Biochemist: A phenylalanine on one helix of the target, the phage gp6-like head-tail connector protein, marks the site for this nanobody.

The target sequence is: MSLITLDEAKLHLRIDHNFDDADIQLKLDAAEEQAINFLERQVYATDDELKQAVFSNKAGDRPMLVNSSFKSAVLLLLGHLYENREETSTANSSNVKYGFERLLNPYRIHIGV

The starting binder is: EVQVVESGGGLVQPGGSLRLSCAASGFSSDDRIFVMGWYRQAPGNQHERVAIIAANGDTQYPDSVKGRFTISRDNAKNTGYLQMNSLKSEDTAVYYCATYIFSGDGILKRYWGQGTQVTVSS

Predicted complex (target, then binder):
Amino acid sequence: MSLITLDEAKLHLRIDHNFDDADIQLKLDAAEEQAINFLERQVYATDDELKQAVFSNKAGDRPMLVNSSFKSAVLLLLGHLYENREETSTANSSNVKYGFERLLNPYRIHIGV
Amino acid sequence: EVQVVESGGGLVQPGGSLRLSCAASGFSSDDRIFVMGWYRQAPGNQHERVAIIAANGDTQYPDSVKGRFTISRDNAKNTGYLQMNSLKSEDTAVYYCATYIFSGDGILKRYWGQGTQVTVSS
């Protein structure tokens, strides 16, 4: 399940064709998975999904909705994965990791949110 | 700091009624109460949810209280209520309010009150 739509991902990448849709979706899913794992919380796309999760006792104590920082972090990582389909330097990967973590750190459970 | 305070517990005879209140305070004007719920715990038992209400008015009750308990909320006062009718000795427990409060940043956090004792006894 994607928290960010393929259309949003393609807009971020400035892609207006469909030839790479399967590859973009795979990388978007991976970036979302990394963001969720980093946050260590349940993340939901909509109020209704969050409500249903709370009613079903699946949301835990501190779930969240997708916010701008989450989207930005996922799209940052997606951009790196897509633009670096060929192998690239580890220095570029380190900068992306740093930005990704800076965007998500305020929303990690261990930071008191 | 966020506070959740229950009131309205007490001693009542079987068949009687009580109304519990749950007041939430100490959160910013940008925050909102997303969901309120009532839980109970009798000695030696796990917590049991007895009512939950969303901002849109959707509710859920377990069969053990359905038809006897009614949850409501007053969004202007940040207060929830549990009307308990046709009380039975099995309803004796400490009742806790749980309030999910939603920040503008999309973070939802659940807060618990300290509990209020309800005793149903002849």

Structural biologist: Every structure and effect here is computed by modelling the interface, not measured. Numbering runs sequentially along each chain, with no antibody scheme. That phenylalanine is target F55. Each trial is built on, and compared with, the best design so far, the reference.

Biochemist: In CDR2, binder D58 forms a salt bridge with target K51 and rests against F55. Is D58->Y neutral for binding?

Structural biologist: No, it is predicted to be highly detrimental. The model gives no reliable pose, so the tyrosine's contacts are unknown. Losing the negative charge beside the lysine is a plausible cause.

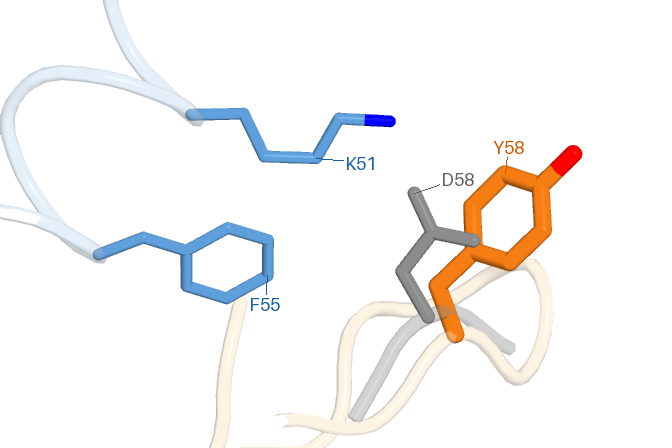
Binder D58->Y is shown with the old side chain gray, the new one orange, and target K51 and F55 blue. Each close-up shows one of several predicted models, with close polar atoms joined by dashes; the text goes by what most predictions agree on, which may be fewer bonds.

Biochemist: Explain what D58->W, replacing the same aspartate, does to binding.

Structural biologist: It severely impairs predicted binding, again without a trustworthy pose. Both aromatics remove charge and add bulk, so either could be responsible. D58 stays.

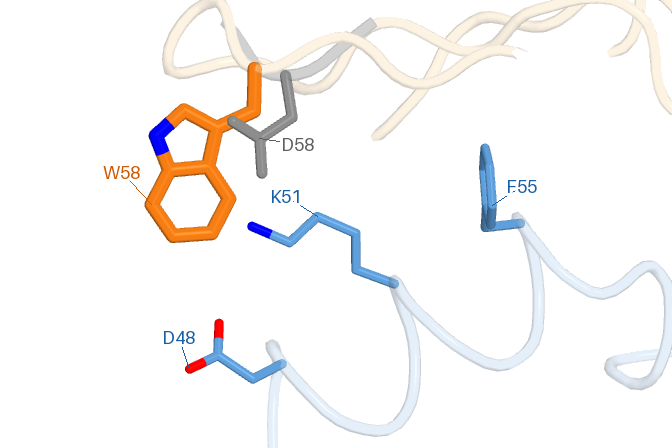
Binder D58->W is shown with target D48, K51 and F55.

Biochemist: Nearby, binder N56 only grazes target K51. How does N56->D compare with the reference in affinity?

Structural biologist: It is predicted to outperform the reference, and takes its place. D56 forms a salt bridge with K51. Aspartate is about the size of asparagine, so the added charge probably explains the gain.

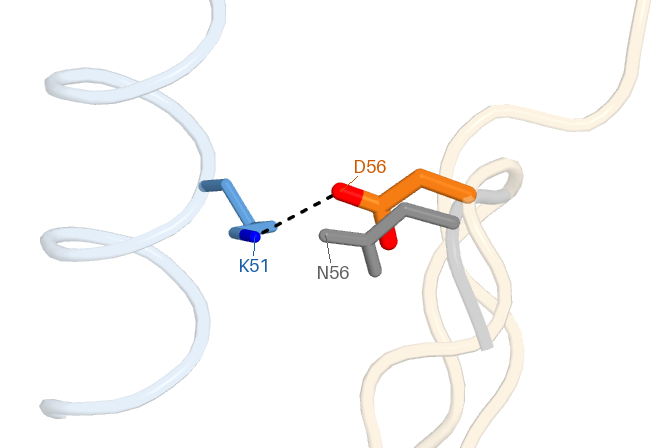
Binder N56->D is shown with target K51.

Biochemist: Does D56->W, replacing that partner of target K51, favour or disfavour binding?

Structural biologist: Neither, in the prediction. Tryptophan lies against target D47 and K51, and its broad ring may make up for the lost salt bridge. The reference keeps D56.

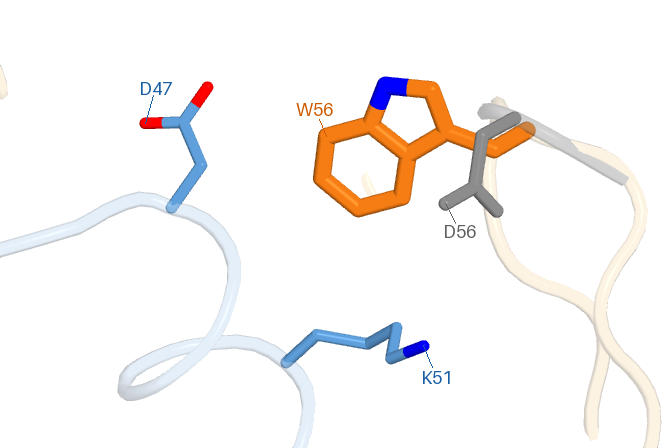
Binder D56->W is shown with target D47 and K51.

Biochemist: In CDR3, binder K109 touches target R62, putting like charges together. Tell me what K109->D does to affinity.

Structural biologist: It raises predicted affinity and is carried forward. D109 makes a salt bridge with R62, presumably turning repulsion into attraction. The gain comes even though binder I107 loses contact with target M64 and Y107, and binder R110 loses its backbone hydrogen bond to target D61.

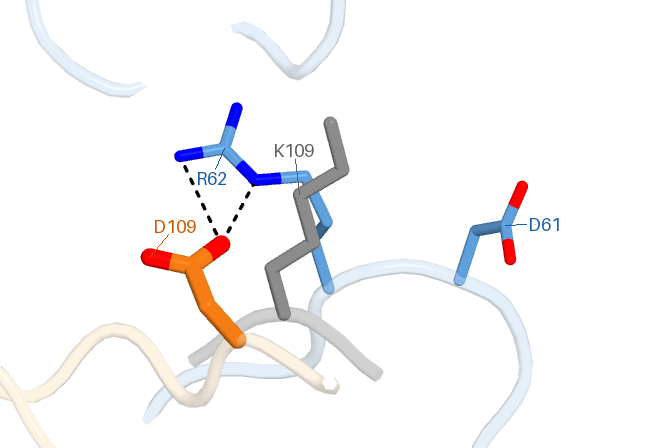
Binder K109->D is shown with target D61 and R62.

Biochemist: Binder F34, in CDR1, lies across target D47, L50 and K51. Does F34->A undermine what the reference does well?

Structural biologist: No, it keeps pace in the model, though it is not adopted. Alanine makes no lasting contact with the target, which suggests that the ring contributes little despite all it touches.

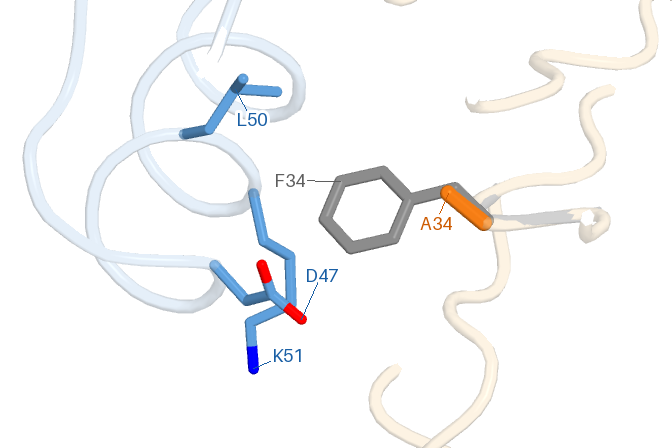
Binder F34->A is shown with target D47, L50 and K51.

Biochemist: Binder Y100, in CDR3, sits against target V54. Is Y100->V a neutral change?

Structural biologist: No, the predicted loss is large, so Y100 stays. Valine has no stable target contact, and binder F102 parts from target L50, although binder I107 regains target M64 and Y107. The tyrosine's reach probably matters for covering V54, and perhaps for positioning the loop.

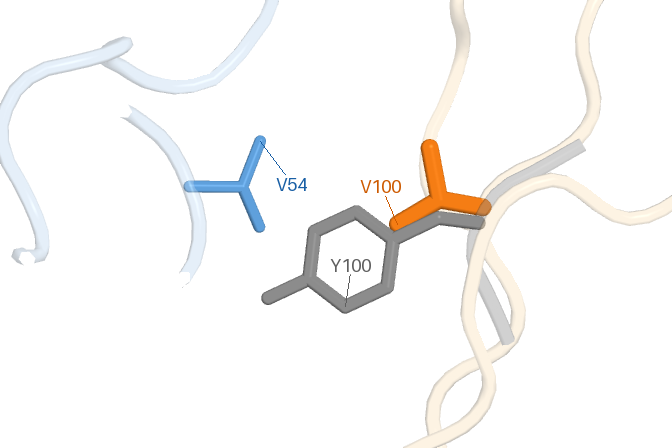
Binder Y100->V is shown with target V54.

Biochemist: Binder L108, also in CDR3, touches target L50 and P63, and its backbone hydrogen-bonds to that of P63. Explain what L108->V does.

Structural biologist: It impairs modelled binding, so L108 remains. Valine keeps the same partners and hydrogen bond, so its own contacts don't explain the loss. Elsewhere, binder F34 leaves target D47 and binder F102 leaves target L50, while binder I107 and R110 recover their earlier contacts. Perhaps the shorter, beta-branched side chain fits less snugly and shifts the loop.

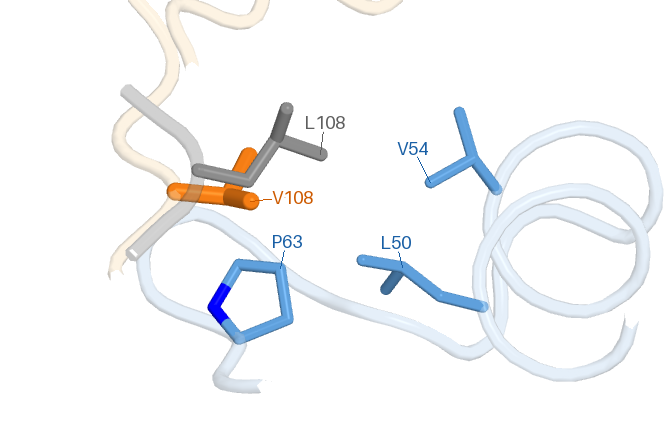
Binder L108->V is shown with target L50, V54 and P63.

Biochemist: Binder Q60, in CDR2, leans on target F55. I would like to know how Q60->K compares with the reference.

Structural biologist: Its predicted affinity matches closely, and Q60 is retained. Lysine still touches F55 and adds a hydrogen bond to its backbone, which may only repay the cost of displacing water.

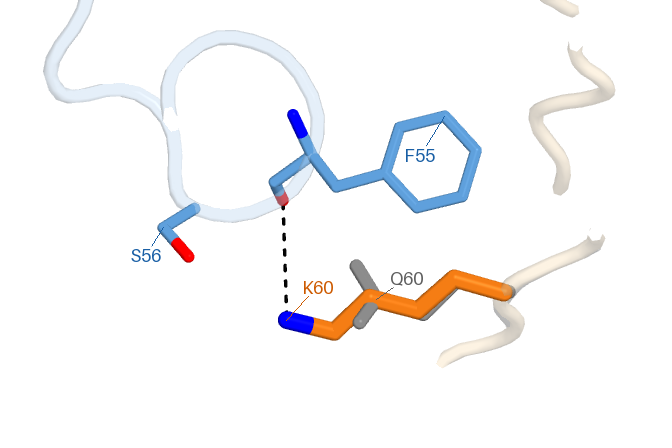
Binder Q60->K is shown with target F55 and S56.

Biochemist: Binder F102, in CDR3, contacts target L50 and L65. Comment on whether F102->L favours or disfavours binding.

Structural biologist: It favours binding in the prediction and joins the reference. Leucine keeps only L65. Meanwhile, binder I107 regains target M64, and binder framework residue R49 stops resting against target F55. A smaller hydrophobic side chain may let the loop settle better, though the contacts alone don't show why.

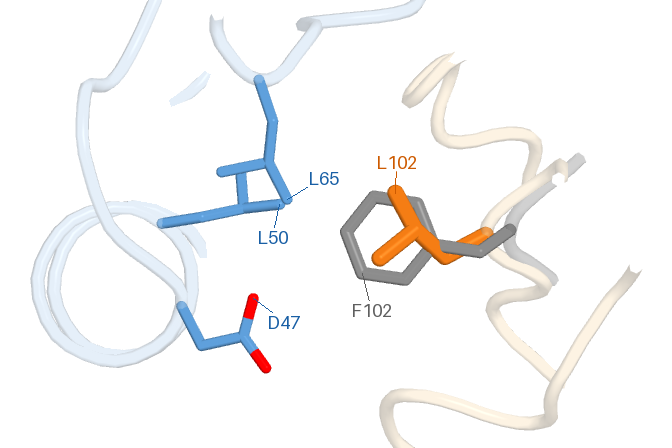
Binder F102->L is shown with target D47, L50 and L65.

Biochemist: In this reference, binder F34 still touches target D47, L50 and K51. What does F34->A do to affinity now?

Structural biologist: It leaves computed affinity about the same. Alanine again finds no steady partner, so the ring seems dispensable in both backgrounds. With nothing gained, F34 stays.

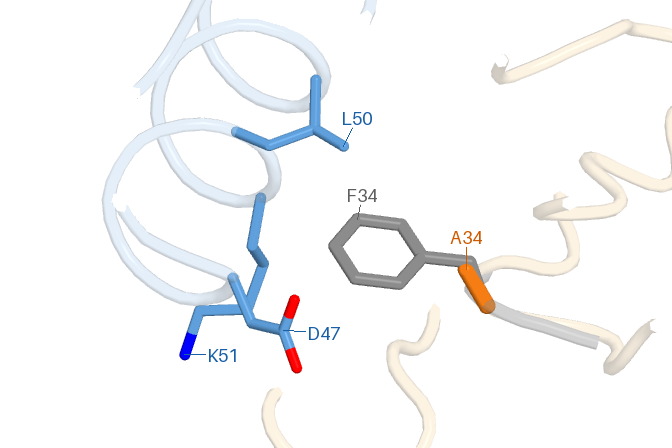
Binder F34->A is shown with target D47, L50 and K51.

Biochemist: Binder D105, in CDR3, touches target Y107 and hydrogen-bonds through its backbone to target N67. Does D105->R undermine the reference?

Structural biologist: No, it is predicted to keep pace, and D105 is kept. Arginine preserves those contacts and adds a hydrogen bond to Y107. A backbone bond needs no particular side chain, which may be why reversing the charge is tolerated.

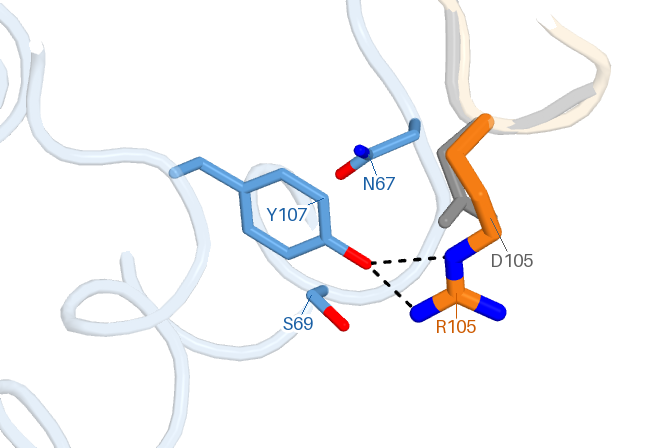
Binder D105->R is shown with target N67, S69 and Y107.

Biochemist: Returning to the binder ring over target D47, L50 and K51, is F34->Y neutral for binding?

Structural biologist: Yes, neutral as modelled, so the reference stands. Tyrosine keeps that packing and hydrogen-bonds to the backbone of D47 and K51, while binder R49 settles against target F55 again. The new bonds may simply replace those the hydroxyl would make with water.

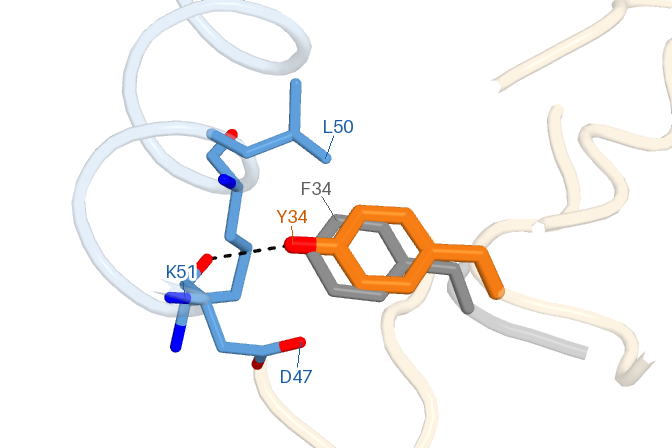
Binder F34->Y is shown with target D47, L50 and K51.

Biochemist: Explain what F34->R does against that same stretch of helix.

Structural biologist: It leaves predicted binding essentially unchanged and is not taken up. Arginine touches target D47 and K51 and forms a salt bridge with D47, but misses L50. Since small, aromatic and charged residues all fare alike, this position probably bears little load.

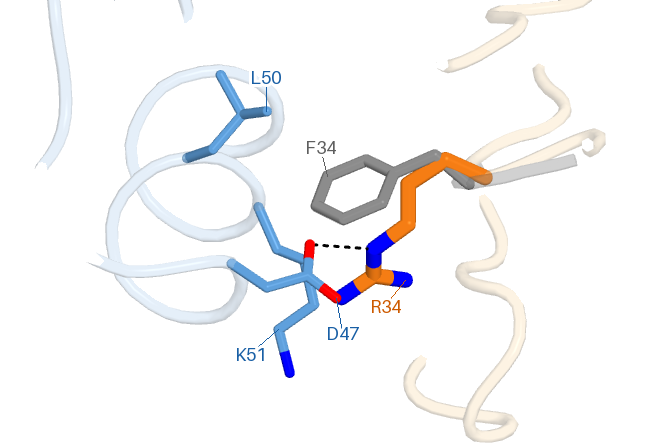
Binder F34->R is shown with target D47, L50 and K51.

Biochemist: Binder I107, in CDR3, now rests on target M64. How does the affinity of I107->E compare?

Structural biologist: It is expected to match the reference closely, so I107 stays. Glutamate leaves M64 for target R41 and Y107, forming a salt bridge with R41. Binder D105 gains a hydrogen bond to target Y107, and binder R49 regains its packing against target F55. It looks like an even trade.

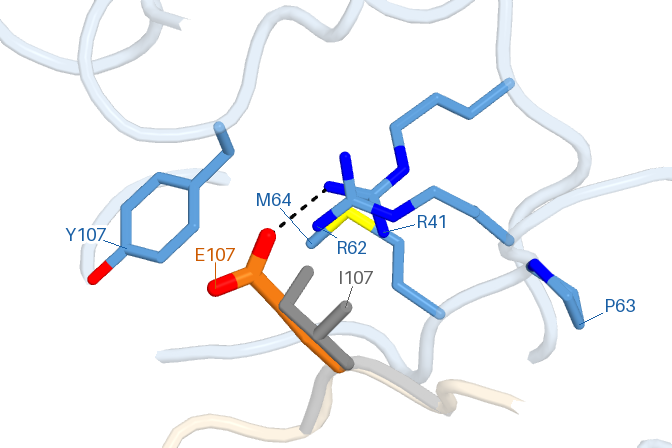
Binder I107->E is shown with target residues including R41, M64 and Y107.

Biochemist: At the same position beside target M64, does I107->Y favour or disfavour binding?

Structural biologist: It disfavours predicted binding and is set aside. The new tyrosine loses M64, touches target R41, R62 and Y107, and hydrogen-bonds to the backbone of target P106. Binder R49 and D109 also gain packing against target F55 and R62, respectively. The added contacts don't explain the loss, but the ring may be awkward to accommodate.

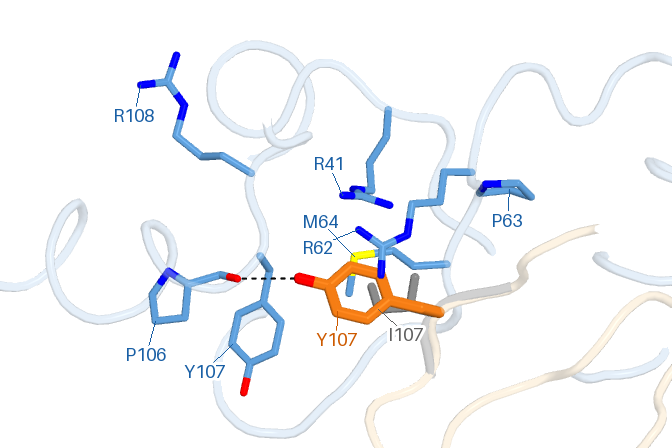
Binder I107->Y is shown with target residues including R41, R62, M64, P106 and Y107.

Biochemist: Tell me what I107->V, shortening the side chain that meets target M64, does to affinity.

Structural biologist: It leaves modelled affinity about level, and the reference holds. Valine touches target Y107 instead, and binder R49 and D105 gain the same contacts as with glutamate. Contact with M64 therefore seems replaceable.

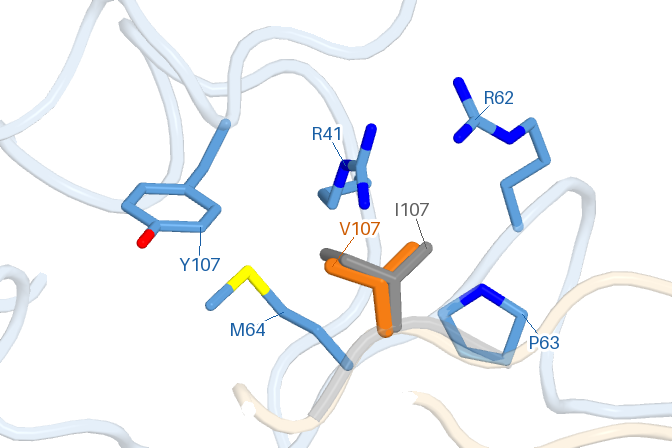
Binder I107->V is shown with target residues including M64 and Y107.

Biochemist: Does I107->W undermine what the reference achieves with isoleucine against target M64?

Structural biologist: Yes, predicted binding weakens, so I107 remains. Tryptophan lies against target R41, R62 and Y107, and binder R49 again meets the surface of target F55. As with tyrosine, I suspect the bulk.

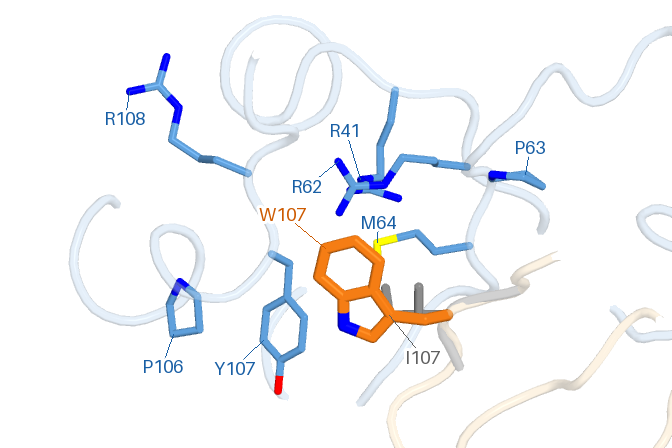
Binder I107->W is shown with target residues including R41, R62, M64 and Y107.

Biochemist: Is I107->F, replacing the same neighbour of target M64, a neutral change?

Structural biologist: No, it is computed to be detrimental and is not kept. Phenylalanine retains M64 and adds target R41 and Y107. Binder R49 regains its packing with target F55, but binder D105 loses target Y107. All three aromatics fall short, with or without M64, while glutamate and valine keep pace, which points to a poor fit for large rings.

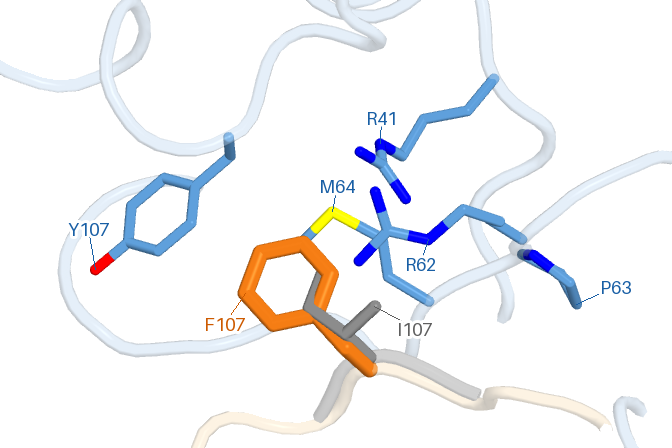
Binder I107->F is shown with target residues including R41, M64 and Y107.

Biochemist: Which design ranks best overall?

Structural biologist: The one carrying N56->D, K109->D and F102->L. It is predicted to bind far better than the start, and its interface is modelled with confidence.

Its sequence is: EVQVVESGGGLVQPGGSLRLSCAASGFSSDDRIFVMGWYRQAPGNQHERVAIIAADGDTQYPDSVKGRFTISRDNAKNTGYLQMNSLKSEDTAVYYCATYILSGDGILDRYWGQGTQVTVSS

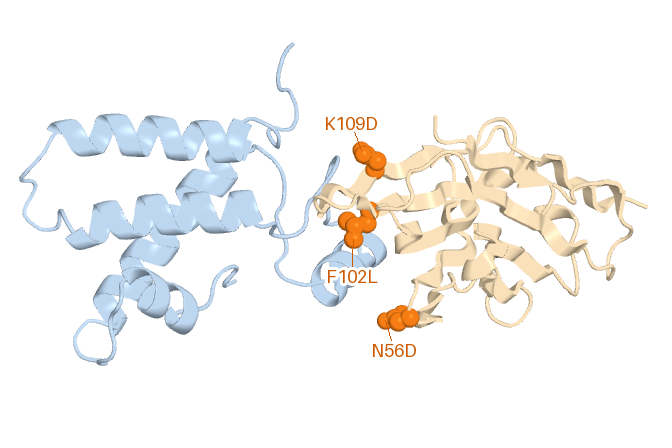
The whole final complex is shown with the target pale blue, the binder pale orange, and side chains that differ from the start as orange spheres.

Biochemist: What does this target want from a binder?

Structural biologist: The predictions favour acidic side chains facing its positive charges: binder D56 and D58 at target K51, and binder D109 at target R62, although tryptophan does about as well at 56. They also favour well-sized packing residues, with binder Y100 on target V54, binder L108 on target L50 and P63, and binder L102 on target L65. Binder V35, I52 and A54 surround target F55, and the CDR3 backbone bonds to target P63, L65 and N67, but no trial isolates those contributions.

Binder positions 34, 60 and 105 tolerate the changes tried, and extra polar contacts there bring no clear predicted gain. In the binder, the predictions argue against bulky aromatics at 58 or 107, against shortening 100 or 108 to valine, and against a positive charge at 109.